Shaping an antibody Fv against CutA

The surface that the binder covers on CutA, a divalent-cation tolerance protein from Candidatus Marinimicrobia, spans two helices, adjoining loops and a patch of strands. The VH domain lies mainly over the helices, and VL reaches across the loops to the strands. All structures and binding effects described here are computed, with none measured.

Target: MTEYVVLIISASSESESEEIISTLLNKRLIACANLSPKTTSSYWWKGSIEKADEFIITAKTRLSLVGKITEEVKIIHSYEVPEIIALPVLDGSRDYLDWLNDEITSDE

Starting design: VH: QVQLVQSGGGVVQPGRSLKLSCLASGYTFTNYLMNWVKQRPGRGLEWIGRINPLVDTKHYNQDFKDRFTISRDKSKNTLYLQMNSLRPEDTAVYYCARADNGTFIDWGQGTLVTVSS VL: DIQMTQSPSTLSASVGDRVTITCKASENHRSTLSWYQQKPGKAPKLLIYGTSKLQTGVPSRFSGSGSGTDFTLTISSLQPDDFATYYCGQSGFDPTTFGQGTKVEVK

Co-folded model of the target and the binder:
Amino acid sequence: MTEYVVLIISASSESESEEIISTLLNKRLIACANLSPKTTSSYWWKGSIEKADEFIITAKTRLSLVGKITEEVKIIHSYEVPEIIALPVLDGSRDYLDWLNDEITSDE
Amino acid sequence: QVQLVQSGGGVVQPGRSLKLSCLASGYTFTNYLMNWVKQRPGRGLEWIGRINPLVDTKHYNQDFKDRFTISRDKSKNTLYLQMNSLRPEDTAVYYCARADNGTFIDWGQGTLVTVSS
Amino acid sequence: DIQMTQSPSTLSASVGDRVTITCKASENHRSTLSWYQQKPGKAPKLLIYGTSKLQTGVPSRFSGSGSGTDFTLTISSLQPDDFATYYCGQSGFDPTTFGQGTKVEVK
């Protein structure tokens, strides 16, 4: 049973990424986040292959919080379809997972 | 039932300052980005900047960054625009707006500021 | 900065006409495109969000469409209440920018 996840969140700018990270940390919805340097994404959009500069947020949290996080990100995120996916944490060091659990809010 | 009620406008001389207010109700104030928008008489809409009321981060249109400051008071559900060193071209109606997913879904009624000698 | 260019700047029309307003973004982006209506002395009002989605309470004669950099607001049969100025807007890139406006006035 997967209790913790790594979230991958795409954002259009560094400032949008920082807004998302700050909001999620202040609400205790994530324990930590890494922000990538600027990347180039290629994707299908309304019948065409498009390219855009993007920023990737990698965050660690509890699986049960992903729904709430998605709602919070949607309010801030400027994309019509928020790009948020969760990858399961299969294992980790006990001290790290305990820290992760201690820093984030409990479920509702 | 969402309301954005604005106040604090008026007539001021060039070089003076004004602080505009926008009182929010009907939603959780800290959950949405808040914006200020300027509209000169007979002209279009010009974005001034936004604030995240939860974490107090701000982003400005460069045209306004030097003289205008956005702030908020979470306990009063109030957004502010501090305007310094006012000029005749600052004469405009100023709107506050609530953003959801980049869309300005609710607007205040607007506050007229007139900068005149 | 992303420039939003509206056409036409002014449009004269009669009640019952089909009205089309275009908005062109200077760059292709994935952000939502919104349309606002403003009457003299009033605040702007949201009509369309997400390029094509109708805001609650907006009559179904309004529709939005678009892809890439080209976006359209259509009023299928103009009503007396629809004489106003219309703006498109984007917030995906700072600064948030609006089109210069399209005034729809009585012919």

Residues are numbered sequentially along each chain, and those without a VH or VL label belong to the target. Each candidate is made from, and compared with, the working design, which is the best so far.

The first candidate has tyrosine in place of VH Asn52, which hydrogen-bonds to Thr23, and valine in place of VL Arg30, which lies against Tyr43 and Tyr79 and forms salt bridges with Glu54 and Glu83. The pair is predicted to impair binding severely, and no reliable pose emerges. Valine lacks arginine's reach and charge, while tyrosine may crowd the helix.

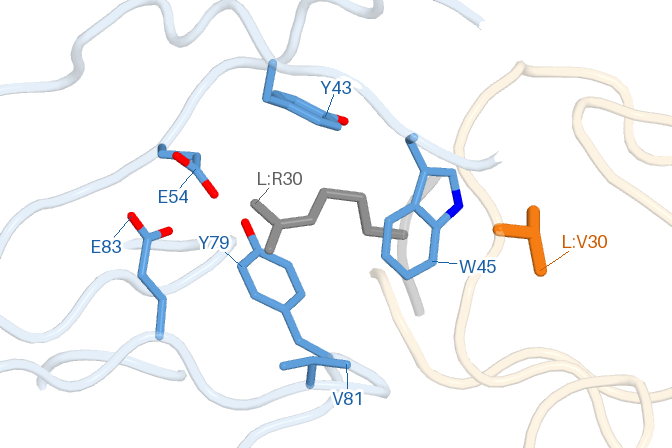
Valine replacing VL Arg30, overlaid on the earlier pose near Tyr43, Glu54 and Tyr79, with the old side chain gray, the new orange and target residues blue. The close-ups each come from a single predicted structure, whose polar contacts are dashed; the discussion ignores those that don't recur across predictions.

Next, glutamate stands in place of VH Asn101, which hydrogen-bonds to the backbone of Lys74, Ile75 and His77, and methionine in place of VL Arg30. Predicted binding is greatly impaired, with no dependable placement. Methionine is long but cannot form salt bridges, and glutamate cannot donate side-chain hydrogen bonds as asparagine does. Either loss could matter.

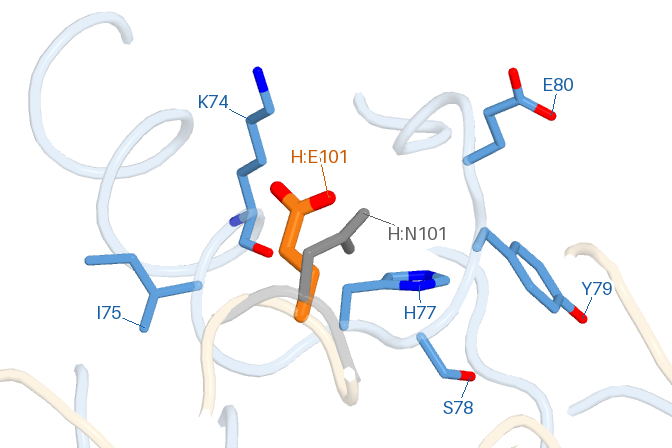
Glutamate replacing VH Asn101, overlaid on the earlier pose near Lys74, Ile75 and His77.

Another candidate puts glycine in place of VL Arg30 and threonine in place of VL Ser31, which rests against Ser78. This is predicted to impair binding sharply, and the pose is unresolved. Threonine adds only a methyl group, so removing the whole arginine side chain seems the likelier cause.

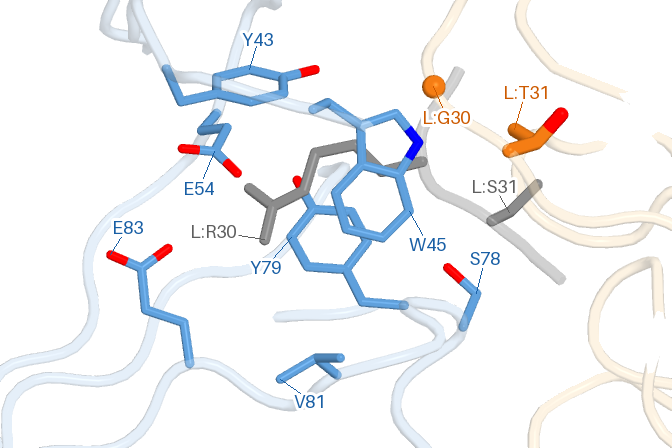
Glycine and threonine replacing VL Arg30 and Ser31, overlaid on the earlier pose near Glu54, Ser78 and Tyr79.

Lysine in place of VH Gly102, which grazes Ile75 and His77, comes with proline in place of VL Arg30. Together they are predicted to impair binding, though less drastically. The lysine forms a salt bridge with Glu16, but proline retains only the Tyr79 contact, and VH loses contacts with Glu19, Lys74 and Ile75. One new charge pair apparently cannot cover these losses.

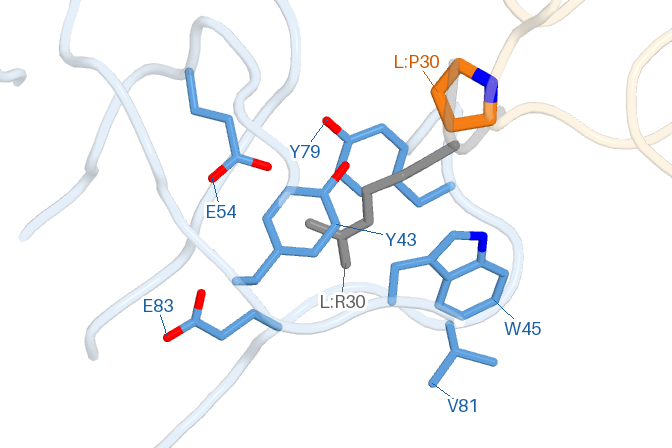
Proline replacing VL Arg30, with Tyr43, Glu54, Tyr79 and Glu83.

The next candidate has glycine in place of VH Thr57, a hydrogen-bond partner of Glu19, and methionine in place of VL Leu33, which has no persistent target contact. A large impairment of binding is predicted, without a trustworthy pose. Glycine may loosen CDR-H2, or methionine may disturb the support of CDR-L1.

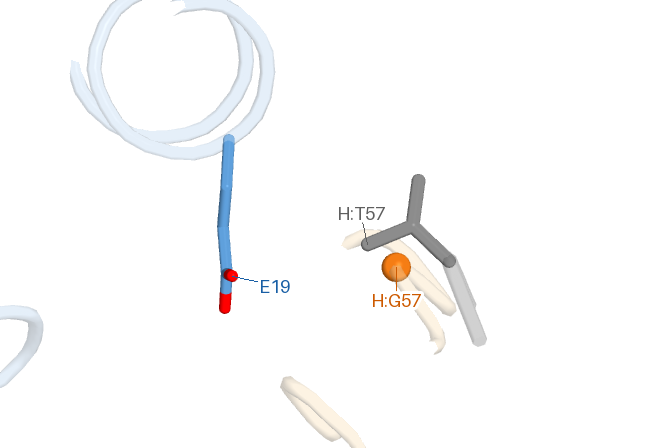
Glycine replacing VH Thr57, beside Glu19.

Glutamate in place of VH Val55, which touches Ser22 and Asn26, is combined with threonine in place of VH Asn101, the partner of the target backbone. The combination is predicted to impair binding heavily, leaving the pose uncertain. Glutamate brings charge to an already acidic helix, and threonine may be too short to reproduce the amide's bonds.

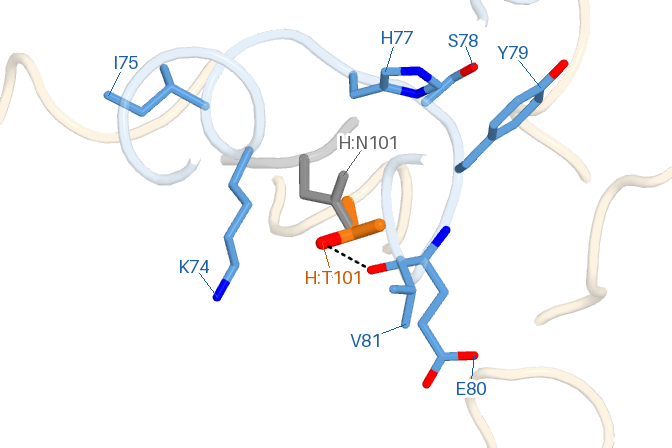
Threonine replacing VH Asn101, near Lys74, Ile75 and His77.

Now serine goes in place of VH Asp100, which brushes Lys74 and Ile75, and leucine in place of VL Phe93, which brushes Ser12. This candidate is predicted to improve binding and becomes the working design. Both new residues remain marginal, serine near Ile75 and leucine near Ser12 and Ser13. VL Arg30 gains a contact with Ala52, while VH Asn101 loses its bond to Lys74. Shedding negative charge near an acidic target may help, but the contacts do not clearly explain the gain.

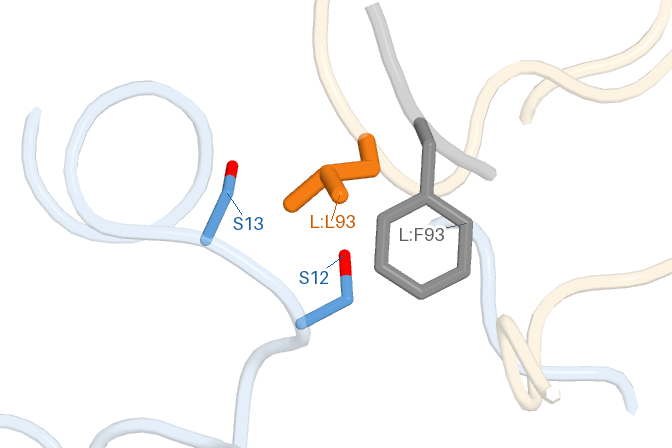
Leucine replacing VL Phe93, near Ser12 and Ser13.

The following candidate has tyrosine in place of VH Arg50, which hydrogen-bonds to Ser15, and aspartate in place of VL Gly92, whose backbone bonds to Ser12. Binding is predicted to be much impaired, and no credible pose results. Both replacements make the binder more negative, and aspartate may not fit where glycine approaches the target.

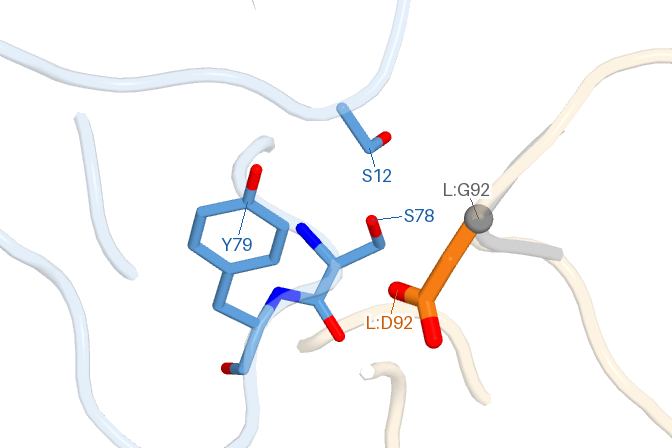
Aspartate replacing VL Gly92, overlaid on the earlier pose near Ser12, Ser78 and Tyr79.

Methionine in place of VH Gly102, now grazing His77 and Ser78, is paired with phenylalanine in place of VL Leu33, which makes no lasting contact. These are predicted to improve binding greatly, and both join the working design. Methionine settles against His77 and Ser78, and the phenylalanine backbone hydrogen-bonds to Glu80. New packing appears at Ile76, Glu19 and Glu50, although contacts with Ser15 and Asn26 lapse. Methionine probably fills empty space, while the aromatic ring may reposition CDR-L1. Their separate shares are unknown.

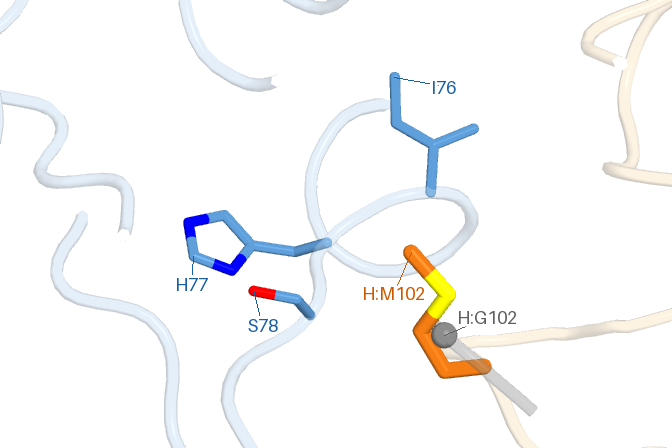
Methionine replacing VH Gly102, with Ile76, His77 and Ser78.

Next come proline in place of VH Leu33, which lies against Ile76, and tyrosine in place of VL Leu93, now without steady contact. Predicted binding is essentially unchanged, so neither is kept. Proline still meets Ile76, tyrosine finds no partner, and VH Asn101 gains a backbone bond to Lys74. A compact nonpolar ring seems adequate beside Ile76.

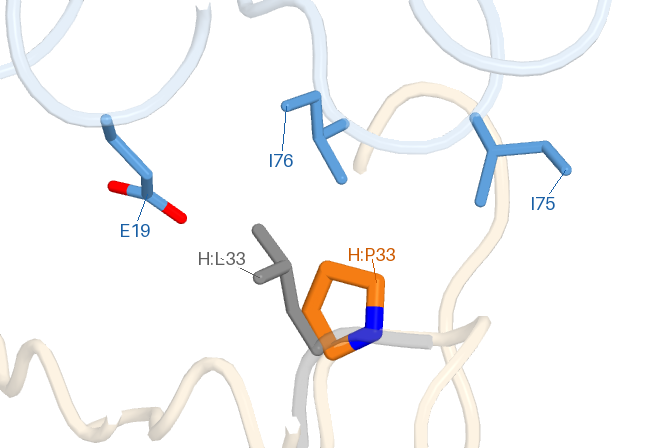
Proline replacing VH Leu33, with Glu19, Ile75 and Ile76.

Isoleucine in place of VH Val55, which touches Ser22, accompanies the same tyrosine in place of VL Leu93. The prediction shows no appreciable change in binding. Isoleucine reaches Glu19 as well as Ser22, and tyrosine again stays unengaged. One extra carbon against a polar surface probably offers little.

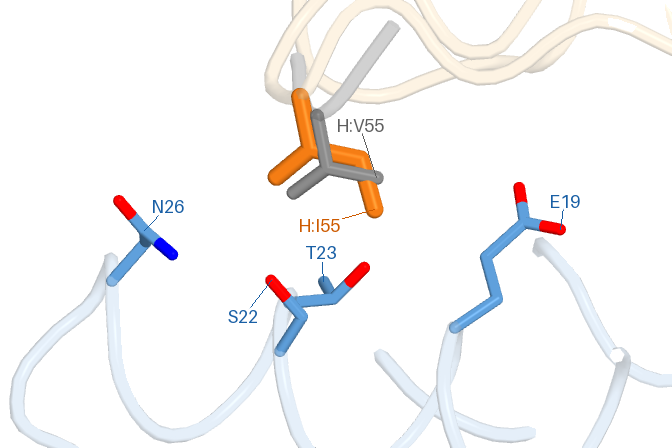
Isoleucine replacing VH Val55, with Glu19, Ser22, Thr23 and Asn26.

Isoleucine in place of VH Val55 is then tried with aspartate in place of VH Asn31, which hydrogen-bonds to Lys27. Binding is predicted to stay about level. Isoleucine again spans Glu19 and Ser22. Aspartate forms a salt bridge with Lys27 but also sits near Glu72, so attraction and repulsion may cancel.

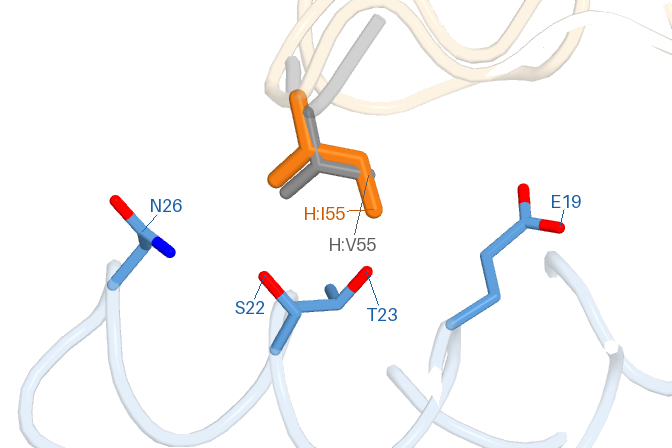
Isoleucine replacing VH Val55, beside Glu19 and Ser22.

Aspartate in place of VH Asn31 returns with isoleucine in place of VH Thr57, which hydrogen-bonds to Glu19. Predicted binding holds steady, and the working design stands. Aspartate has the same two charged neighbors, and isoleucine packs against Glu19. The threonine hydroxyl thus appears dispensable, so if glycine caused harm here earlier, lost bulk or added flexibility is the better explanation.

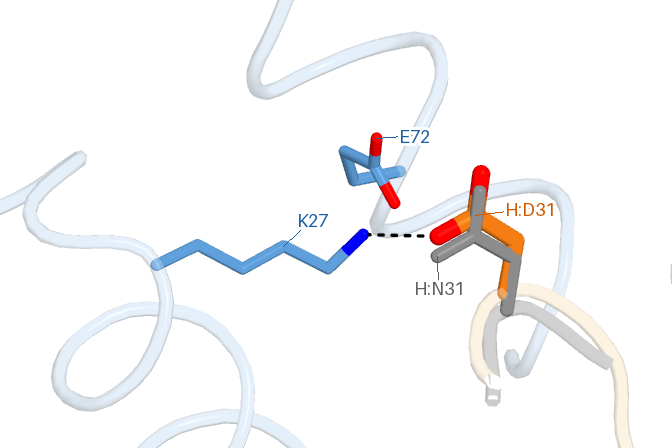
Aspartate replacing VH Asn31, with Lys27 and Glu72.

In the working design, VL Arg30 lies against Tyr43, Trp45 and Tyr79, pairs with Glu54 and makes a backbone bond to Glu80. A candidate puts valine in its place, and asparagine in place of VL Ser31, which skims Ser78 and Glu80. This is predicted to impair binding severely. Asparagine bonds to Ser12 and Ser78 and touches Tyr79, but valine holds no steady contact. VL Asn28 also loses Glu50, and VH Met102 loses His77. The new polar bonds seem a poor exchange for the arginine's network.

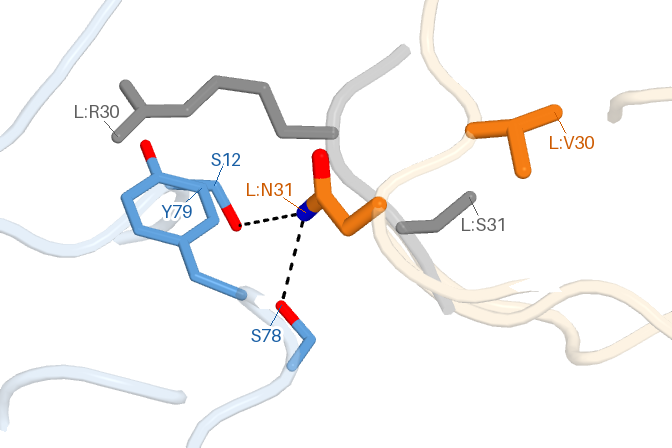
Valine and asparagine replacing VL Arg30 and Ser31, with the old binder overlaid on the new pose near Ser12, Ser78 and Tyr79.

Serine goes in place of both VH Leu54, which rests on Thr23 and Lys27, and VL Thr51, which bonds to Lys46 and Glu80 and packs against the lysine. Predicted binding is badly impaired, and the complex cannot be placed reliably. Serine preserves threonine's hydroxyl but removes nonpolar surface at both sites, suggesting that packing matters at one or both.

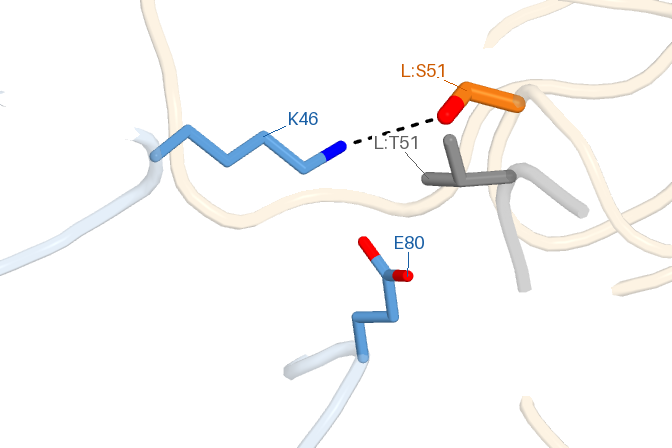
Serine replacing VL Thr51, near Lys46 and Glu80.

Another candidate has tryptophan in place of VH Leu33, beside Ile76, and isoleucine in place of VL Arg30, among the aromatic residues. It is predicted to impair binding greatly and yields no convincing pose. Tryptophan may be too large, and isoleucine, like the other replacements of this arginine, cannot pair with Glu54.

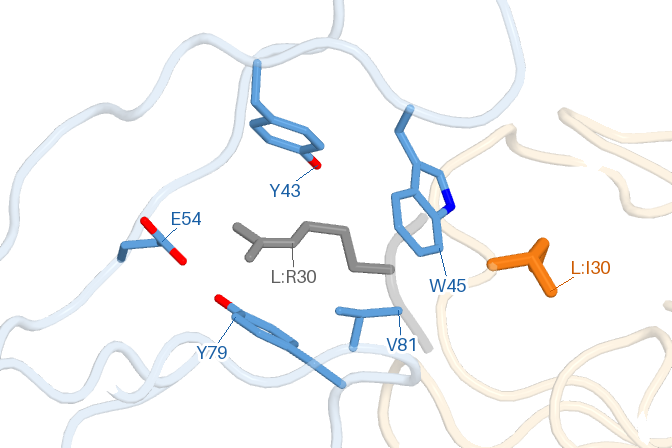
Isoleucine replacing VL Arg30, overlaid on the earlier pose near Tyr43, Trp45, Glu54 and Tyr79.

Glycine in place of VH Asn52, which now bonds to and packs against Glu19, comes with arginine in place of VL Ser91, which grazes Ser78. Binding is predicted to be strongly impaired. Glycine scarcely reaches Glu19, and arginine finds no stable partner. VH Leu33 shifts from Ile76 to Glu19 and VH Arg50 engages Ser15 and Glu19, while VH Val55 and VH Thr57 lose their holds. Removing the asparagine plausibly unseats CDR-H2, though the arginine may contribute.

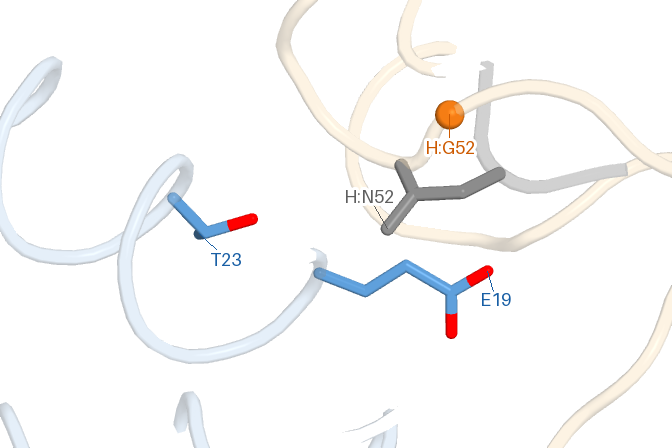
Glycine replacing VH Asn52, near Glu19 and Thr23.

Isoleucine in place of VH Leu33, on Ile76, is combined with leucine in place of VL Gly92, lightly touching Ser12 and Ser78. The pair is predicted to impair binding drastically, with no settled pose. Since VH position 33 accepts proline, and both candidates that enlarge VL Gly92 fare badly, crowding at the glycine is the likelier cause.

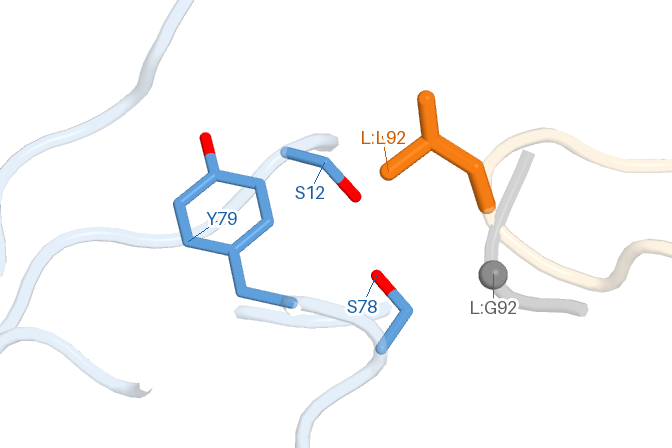
Leucine replacing VL Gly92, near Ser12, Ser78 and Tyr79.

The best design overall carries VH Ser100, VH Met102, VL Phe33 and VL Leu93. Its interface is modelled with confidence, and it is predicted to bind far better than the starting design.

Final design: VH: QVQLVQSGGGVVQPGRSLKLSCLASGYTFTNYLMNWVKQRPGRGLEWIGRINPLVDTKHYNQDFKDRFTISRDKSKNTLYLQMNSLRPEDTAVYYCARASNMTFIDWGQGTLVTVSS VL: DIQMTQSPSTLSASVGDRVTITCKASENHRSTFSWYQQKPGKAPKLLIYGTSKLQTGVPSRFSGSGSGTDFTLTISSLQPDDFATYYCGQSGLDPTTFGQGTKVEVK

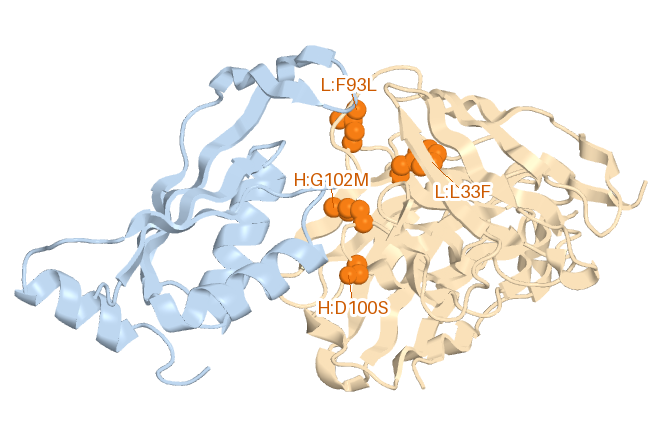
The final complex, with the target pale blue, the binder pale orange and side chains that differ from the start as orange spheres.

Because replacements come in pairs, the preferences of single positions remain inferences. The predictions most consistently favor arginine at VL 30, long enough to lie along Tyr43, Trp45 and Tyr79 and charged to meet Glu54. Nearby, they favor VL Thr51 against Lys46 and Glu80, with VL Asn28 bonding to Ser48 and Glu50. At the center, they favor an amide at VH 101 for the target backbone and methionine at VH 102 against His77 and Ser78, together with phenylalanine at VL 33.

Along the helices, the predictions favor asparagine at VH 52 for Glu19 and modest nonpolar side chains at VH 33, 54 and 55. VH 57 accepts threonine or isoleucine, and VH 31 asparagine or aspartate. They weigh against replacing VL Arg30, enlarging VL Gly92, trimming CDR-H2 contacts to glycine or serine, and adding acidic side chains at VH 55 or 101.